The target is the nucleoside diphosphate kinase regulator from Cystobacterineae.

Target sequence: MTTPNRILVTTENLERLSHLVEKLGNGRYADQVAQLEVELARAEVVPSSELPPDVVTMNSRVLFEVEGTGERRIVTLSWPNEANLDPSRVSVLAPVGIALLGLRPGDVFEYAVPGDHRRRLKVLQVIYQPESESRPTPPQAA

Starting minibinder sequence: SSKSGLPKSEKEYMKFLEKFMKDFIELEKKRDPGDKEIMEELKIAGAFIVQSYHMFKILFPPNQ

Folding the sequences together gives this model.
Amino acid sequence: MTTPNRILVTTENLERLSHLVEKLGNGRYADQVAQLEVELARAEVVPSSELPPDVVTMNSRVLFEVEGTGERRIVTLSWPNEANLDPSRVSVLAPVGIALLGLRPGDVFEYAVPGDHRRRLKVLQVIYQPESESRPTPPQAA
Amino acid sequence: SSKSGLPKSEKEYMKFLEKFMKDFIELEKKRDPGDKEIMEELKIAGAFIVQSYHMFKILFPPNQ
């Protein structure tokens, strides 16, 4: 038996994401919505209280690294209607936003760069996850 | 890659940005301060482009 690679999504977020997909599925975001639908169709749904604290979810603050350059960034995974011009936010419908949803530290996505090379964006840490706020894990000492 | 749907190269990402810029230009033709739905749509589309362009620069920095 093969264990499928599925993302975890809370019941509340699945309901809100499903509404978003229905509302935006026939407009300018149709391709992005279709890709989000594929991810949601494979999702494992859990109550918010059972979401592991290291899973990227809506409104998470995520530290990632671009392998190859070593550049590190923190972004917030955002709902489209809560978007603003803050460059530290990324919409769940944007290219990286769809990719980040449900990832955990150590997970990567790959993309091509010139010269027949590949580069990875690697999740290093979920700095903030709304579902785990009531059960904070103390930061580790540096 | 662990997920589909993400532009996998600089060229594909640029095509994505160009598509949304063209769509935004068409949406701007409908700008009407008295139409809250159009104004909200413009706000969301503009933020989407700005944030996607910022991410593009992170993934494909110009000195690489």
């Amino acid at each position: 038996m093969t264990t499928p690679n599925r993302i975890l999504v809370t019941t509340e977020n699945l309901e809100r994401l499903s509404h978003l997909v229905e509302k935006l599925g026939n407009g300018r975001y149709a391709d992005q919505v279709a890709q989000l639908e594929v991810e949601l169709a494979r999702a494992e749904v859990v109550p918010s209280s059972e979401l592991p604290p290291d899973v990227v979810t809506m409104n998470s603050r995520v530290l990632f690294e671009v392998e190859g350059t070593g550049e590190r960034r923190i972004v917030t995974l955002s709902w489209p209607n809560e978007a603003n011009l803050d460059p530290s936010r990324v919409s769940v419908l944007a290219p990286v936003g769809i990719a980040l949803l449900g990832l955990r530290p150590g997970d990567v996505f790959e993309y091509a760069v010139p010269g027949d090379h590949r580069r990875r964006l690697k999740v290093l840490q979920v700095i903030y996850q709304p579902e785990s706020e009531s059960r904070p894990t103390p930061p580790q000492a540096a | 890659s662990s997920k589909s749907g993400l532009p996998k190269s600089e060229k594909e990402y640029m095509k994505f940005l160009e598509k949304f810029m063209k769509d935004f230009i068409e949406l701007e033709k409908k700008r009407d301060p008295g139409d809250k739905e159009i104004m909200e749509e413009l706000k969301i589309a503009g933020a989407f482009i700005v944030q996607s362009y910022h991410m593009f620069k992170i993934l494909f920095p110009p000195n690489q």

Every structure and every effect on binding described here is a computed prediction, not a measurement.

Trial 1 puts L6Y, E41D and F60Y into the starting binder, our first baseline, and predicted binding is essentially unchanged. Residue 6 leaves the target's P95 and A99 for Q35, the shorter aspartate loses the salt bridge to target R28, and Y60 adds a hydrogen bond to the target backbone at A112. Gains and losses may cancel, and the baseline stays.

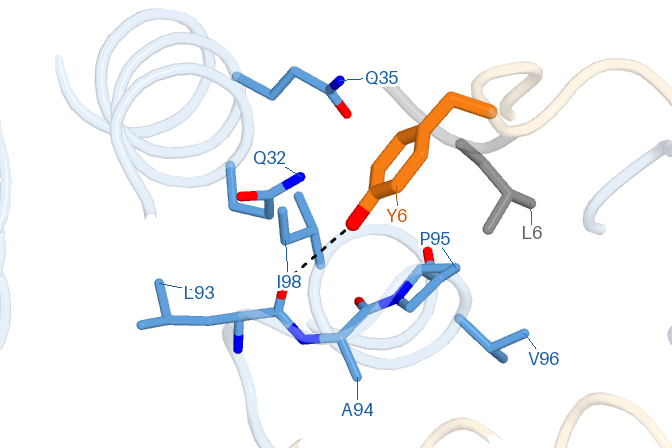
L6Y near target Q35 and P95, with the old side chain gray, the new one orange and target residues blue. In every panel, a dashed line is a polar contact in that particular model; the text goes by what most predictions agree on, which may be fewer bonds.

Trial 2 makes F60L alone, and the modelled interaction gets much weaker. The phenylalanine, in the binder's C-terminal loop, lies against target Y111 and V113, whereas leucine finds no lasting contact and the pose shifts. This patch seems to need the broad face of an aromatic ring.

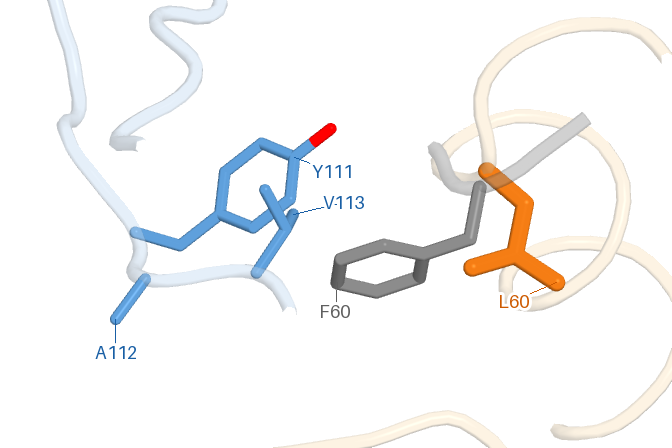
F60L beside target Y111, A112 and V113.

Trial 3 combines K3R, Q51L and H54F, and the predicted effect is strongly negative. In the baseline, binder K3 hydrogen-bonds to the target backbone at A99 and L101, binder Q51 does so at N84, and binder H54 touches target P87. The variant cannot be placed reliably, so lost hydrogen bonds are only a possible explanation.

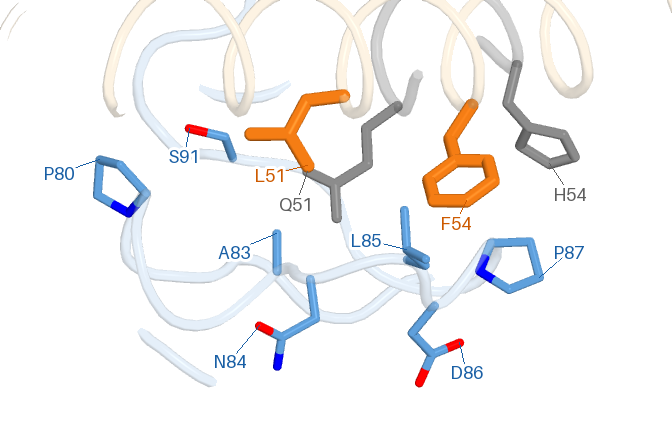
Q51L and H54F with the target stretch from A83 to P87.

Trial 4, S9T, leaves expected affinity about where it was. Serine and threonine alike only graze target A112 from the binder's N-terminal loop, and the replacement is not kept.

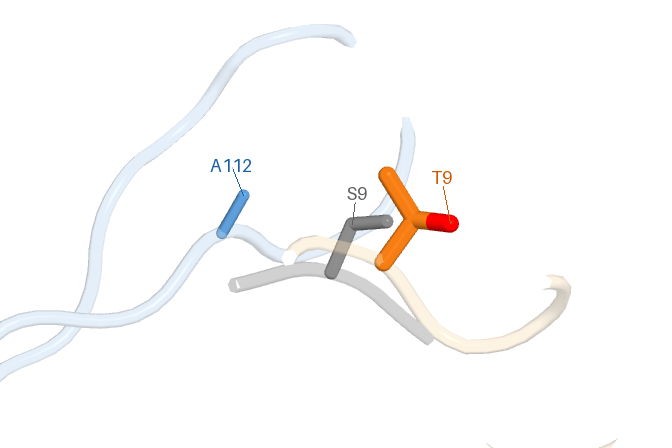
S9T next to target A112.

Trial 5 brings F20H, A47I and I58L, which together are predicted to boost binding. On the binder's second helix, I47 adds target L85 to alanine's contacts with A83 and N84, while L58 adds target V66 and E71 to F64 and R73. On the first helix, H20 keeps target Y29 but lets go of R28 and Q32. Fuller nonpolar contact along the second helix is a plausible cause, though no replacement is tested separately. All three enter the baseline.

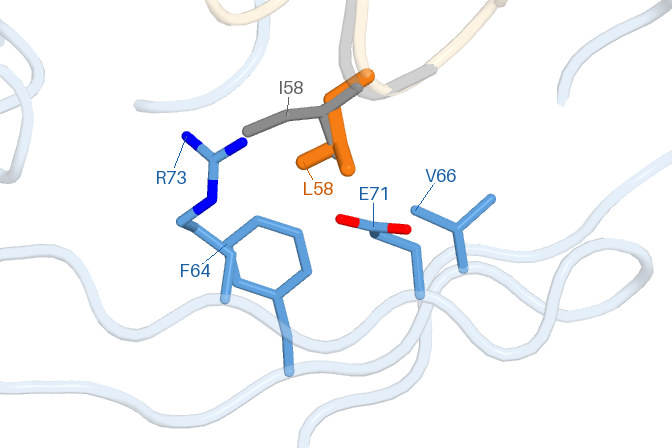
I58L among target F64, V66, E71 and R73.

Trial 6 tries G5H, D23E and I44W, a set expected to reduce affinity. Binder residue 5 trades a backbone hydrogen bond to target Q35 for simple contact, and residue 23 stays against target R28. The tryptophan reaches target L24 as well as P80 and N81, so touching more of the target is not enough. Its bulk, or the loss of glycine's flexibility, may be the cost.

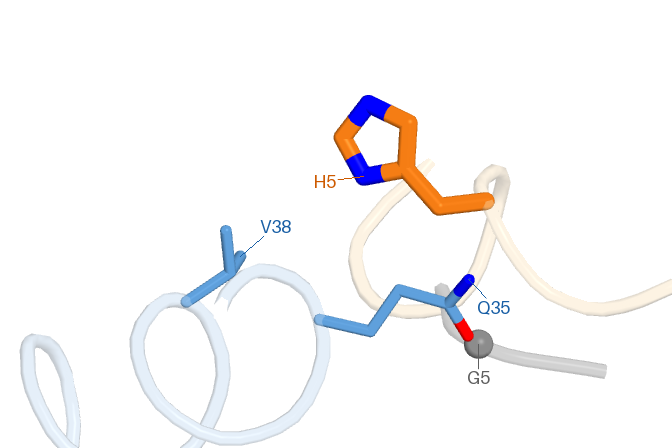
G5H near target Q35 and V38, with the old binder laid onto the new pose.

Trial 7 introduces S2N, K43R, I44V and A45H, and the modelled interaction gets stronger. On the second helix, R43 hydrogen-bonds to the backbone of target A83, which lysine hardly reached, and H45 settles against target R28 and Y29, where alanine only brushed Y29. The smaller V44 eases away from target P80 and N81, and binder N2 makes only glancing contacts. The longer reach at 43 and 45 may explain the gain, but the four are tested, and carried forward, as a group.

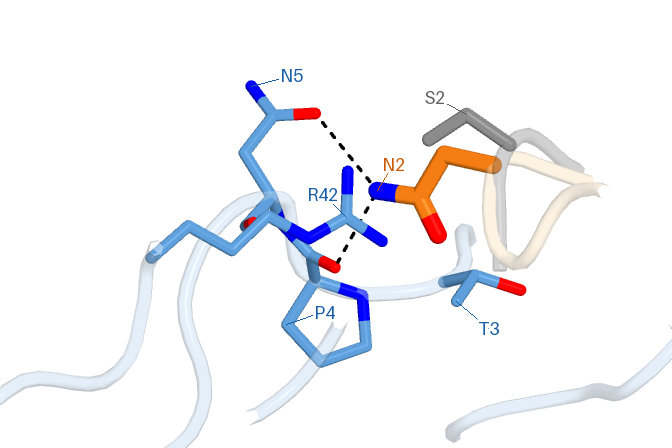
S2N near target T3, P4, N5 and R42.

Trial 8, with K3M, L27F, E41N and Q51I, is predicted to diminish binding sharply. It removes the binder side chains that hydrogen-bond to the target backbone around A99 and N84, along with the charge that pairs with target R28. No trustworthy pose emerges, so I can only suspect that too many polar anchors go at once.

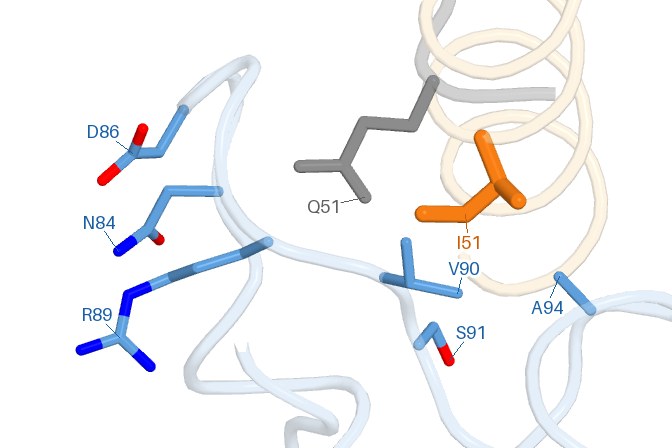
Q51I with target N84, D86 and R89.

Trial 9 makes K3Y, P7V and L58K, with a strongly negative predicted effect. Y3 still touches target E39 but makes none of lysine's hydrogen bonds to the backbone of target I98, A99 and L101. Binder residue 7 moves from target P95 to Y111. K58 gives up target F64, V66 and E71, gaining V75 and a hydrogen bond to the P87 backbone. Both the lost bonds at 3 and a charge beside a largely nonpolar patch could contribute.

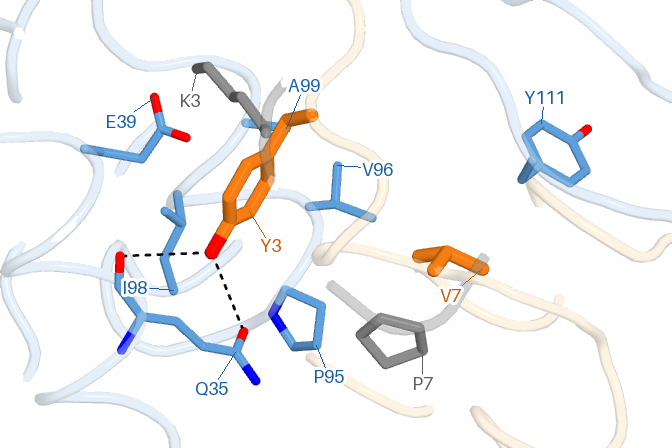
K3Y and P7V with target E39, P95, I98, A99 and Y111.

Trial 10 is I25E, and the predicted effect is neutral. Neither side chain at this first-helix position keeps in touch with the target, which probably explains why so large a chemical change passes unnoticed.

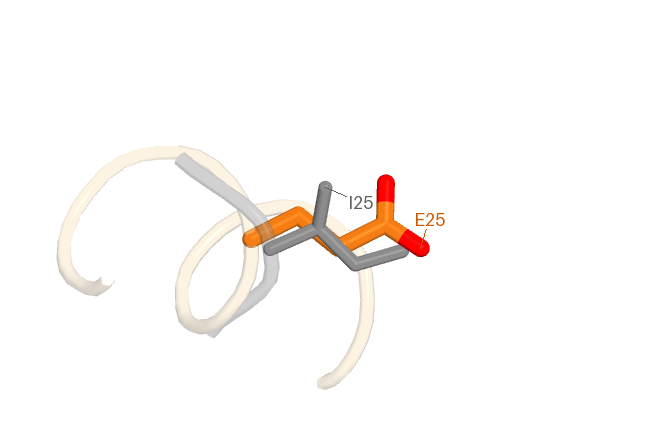
I25E, with no target residue close enough to draw.

Trial 11 combines S1M, L6F, K8Y and I47F, and the modelled interaction holds level. The binder's N-terminal loop rearranges: M1 reaches target L103 and D107, F6 lies among target P95, V96, F109 and Y111, and residue 8 exchanges its backbone bond to target A112 for a hydrogen bond to Q35. F47 meets the same target residues as isoleucine. The larger side chains seem tolerated without net benefit, and none is kept.

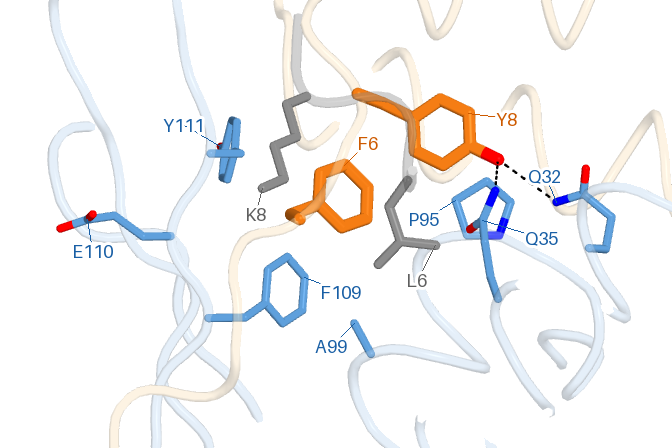
L6F and K8Y near target Q35, P95, F109 and Y111, with the old binder laid onto the new pose.

Trial 12 tests K8L, L27Y, E41D and F48M, which are expected to reduce affinity. In the middle of the second helix, F48 spans target Y29, S91, L93 and A94, while methionine retains only Y29 and L93. D41 again loses the salt bridge to target R28, Y27 stays against that arginine, and L8 gains target F109 and Y111. Since E41D was part of a neutral set in trial 1, the lost ring at 48 is my leading suspect, though it is not isolated.

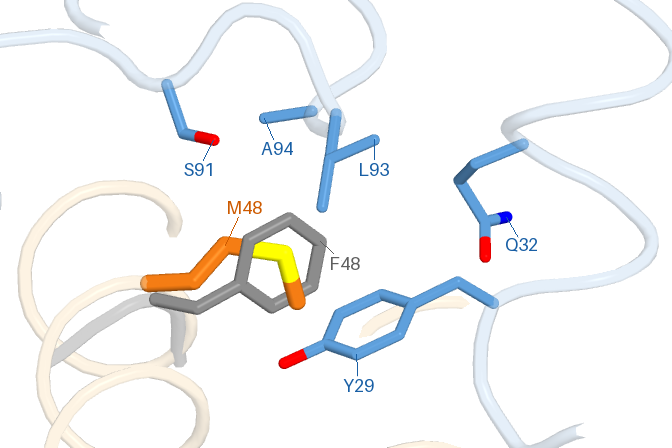
F48M among target Y29, S91, L93 and A94.

Trial 13, N2A, makes no appreciable difference to predicted binding. The asparagine skims the target's N-terminal residues and R42, whereas alanine sits against target E110. The binder's tip appears able to lie in more than one place, and the baseline keeps N2.

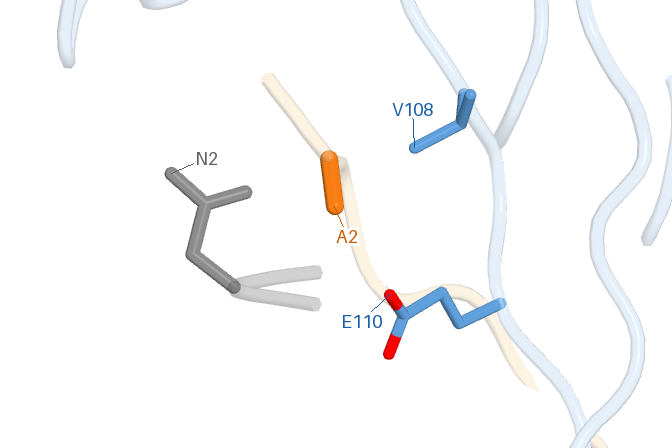
N2A near target V108 and E110, with the old binder laid onto the new pose.

Trial 14 takes F60Y on its own, and expected affinity stays much the same. Tyrosine preserves the contacts with target Y111 and V113 and hydrogen-bonds to the A112 backbone, but binder K8 loses its own bond to that residue. Set beside F60L, this suggests that the ring matters and the hydroxyl adds little overall. F60 stays.

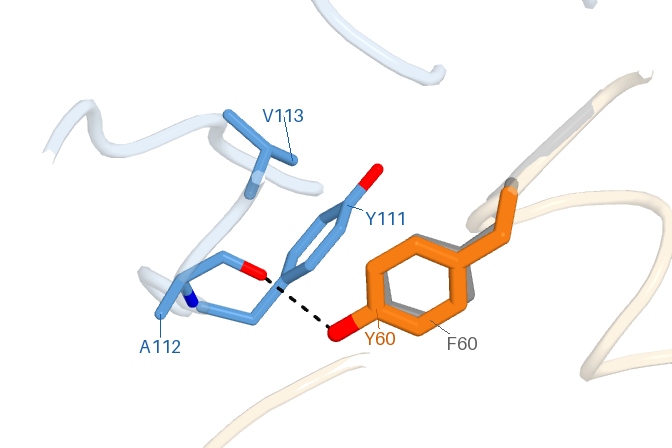
F60Y beside target Y111, A112 and V113.

Trial 15 makes G5L, F16M, P33D and R43K, and the modelled interaction is about as strong as the baseline's. L5 finds target P95, V96, F109 and Y111, where glycine only grazed Q35. Against that, M16 keeps target P95 but loses Q32, and K43 drops the hydrogen bond to target A83. Binder residue 33 stays out of the interface. These changes may offset one another, and none is adopted.

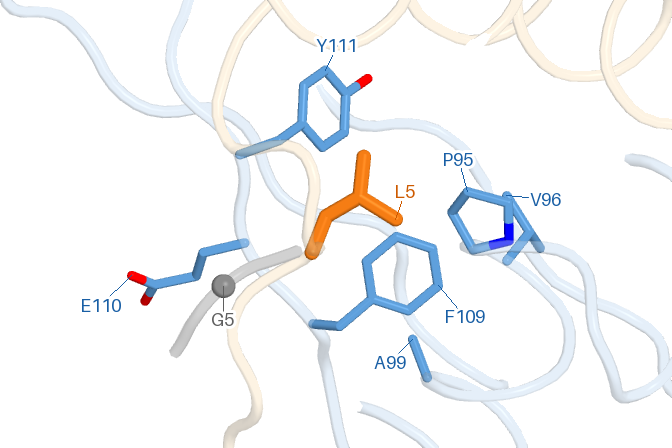
G5L near target P95, V96, F109 and Y111, with the old binder laid onto the new pose.

Trial 16 brings F16L, K19T, I47L and F48A, and the modelled interaction gets far weaker. The binder loses the ring that covers target Q32 and P95, the ring that covers Y29, L93 and A94, and the lysine that bonds to the backbone of target R28. The variant has no dependable placement to inspect, but stripping so much aromatic surface could well hollow out the interface.

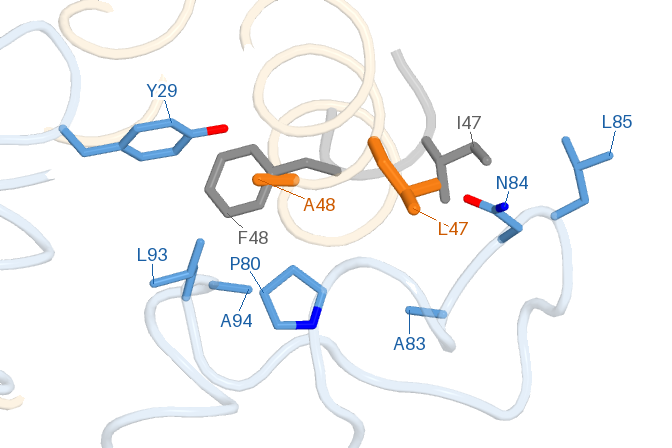
I47L and F48A with target Y29, A83, N84, L85, L93 and A94.

Trial 17 is the single replacement K3I, which is predicted to diminish binding. Isoleucine rests against target Q35, E39 and I98 but has no amino group to bond to the backbone of target I98, A99 and L101. Those bonds are probably what lysine contributes. Arginine, methionine and tyrosine here all belonged to unfavorable sets, which fits a need for lysine's particular shape and charge.

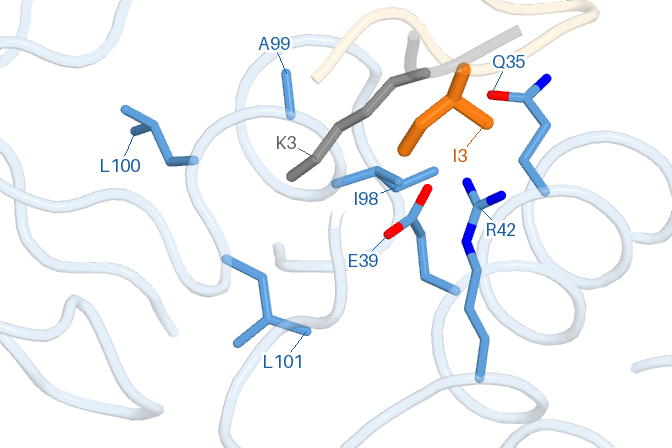
K3I among target Q35, E39, I98, A99 and L101.

Trial 18 returns to S9T, now on the current baseline, and the predicted effect is positive. Threonine, like serine, scarcely reaches target A112. The differences lie elsewhere: binder L59 gains target V66 and moves its backbone hydrogen bond from target Y111 to R119, binder P61 meets target T69, and binder F48 loses target S91. The local contacts do not explain the gain, and the same replacement was neutral in trial 4. T9 joins the baseline.

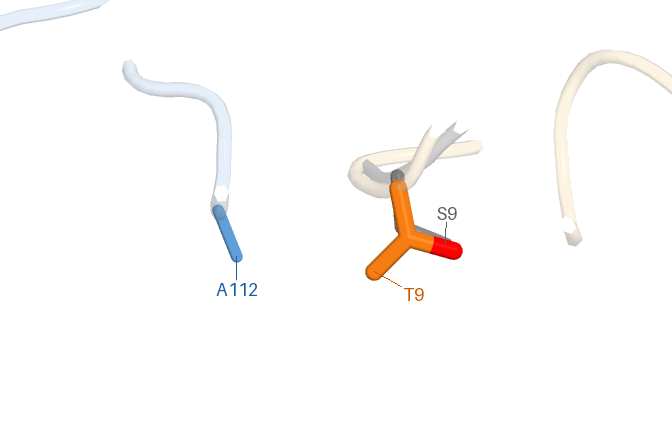
S9T next to target A112.

Trial 19 makes L6A, which is expected to reduce affinity greatly. From the N-terminal loop, leucine reaches target Q35, I98, A99 and F109, while alanine keeps only F109. The contacts just gained by binder L59 and P61 also disappear. Since tyrosine and phenylalanine were tolerated here in combinations, the site appears to need bulk more than leucine specifically. L6 stays.

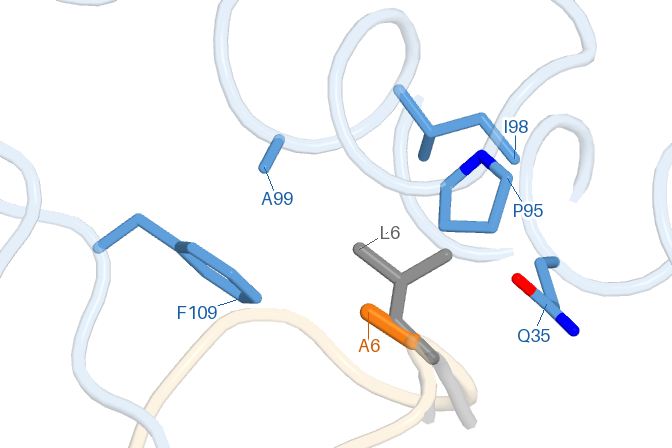
L6A among target Q35, I98, A99 and F109.

The best design is the one from trial 18, which carries S2N, S9T, F20H, K43R, I44V, A45H, A47I and I58L. It is predicted to bind far better than the starting binder, and its interface is modelled with confidence.

Final sequence: SNKSGLPKTEKEYMKFLEKHMKDFIELEKKRDPGDKEIMEELRVHGIFIVQSYHMFKLLFPPNQ

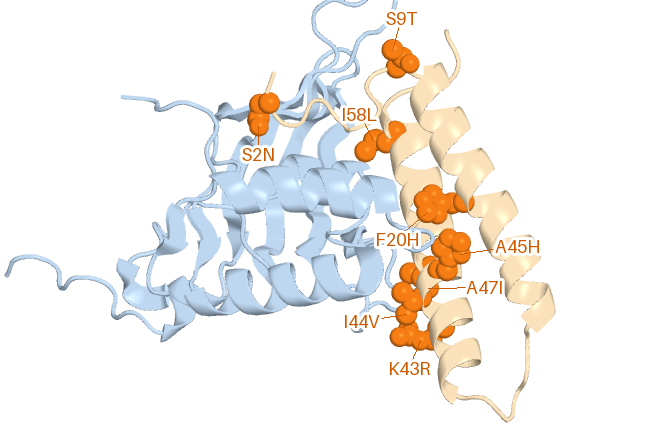
The whole final complex, with the target pale blue, the binder pale orange and the side chains that differ from the start as orange spheres.

The predictions favor a binder anchored by both terminal loops, where single replacements give the clearest evidence. Binder position 3 prefers lysine, bonding to the target backbone at I98, A99 and L101. Position 6 needs a sizeable hydrophobic side chain near target A99 and F109, and position 60 an aromatic ring, phenylalanine or tyrosine, against target Y111 and V113. Threonine at 9 helps in one background only, for no evident local reason.

Along the helices the evidence comes from grouped replacements and is less certain. The favored binder has isoleucine at 47 against the target's A83 to L85 loop, phenylalanine at 48 over target Y29, L93 and A94, and leucine at 58 against target F64 and V66. Around these, binder R43 and Q51 hydrogen-bond to the target backbone, while binder H20, E41 and H45 gather at target R28 and Y29.

The predictions argue against replacing the binder's K3, shrinking L6 or giving up the ring at 60, and more tentatively against losing the ring at 48, making 51 nonpolar or putting lysine at 58. Extra hydrophobic contacts along the N-terminal loop bring no clear predicted gain, so preserving the existing anchors comes first.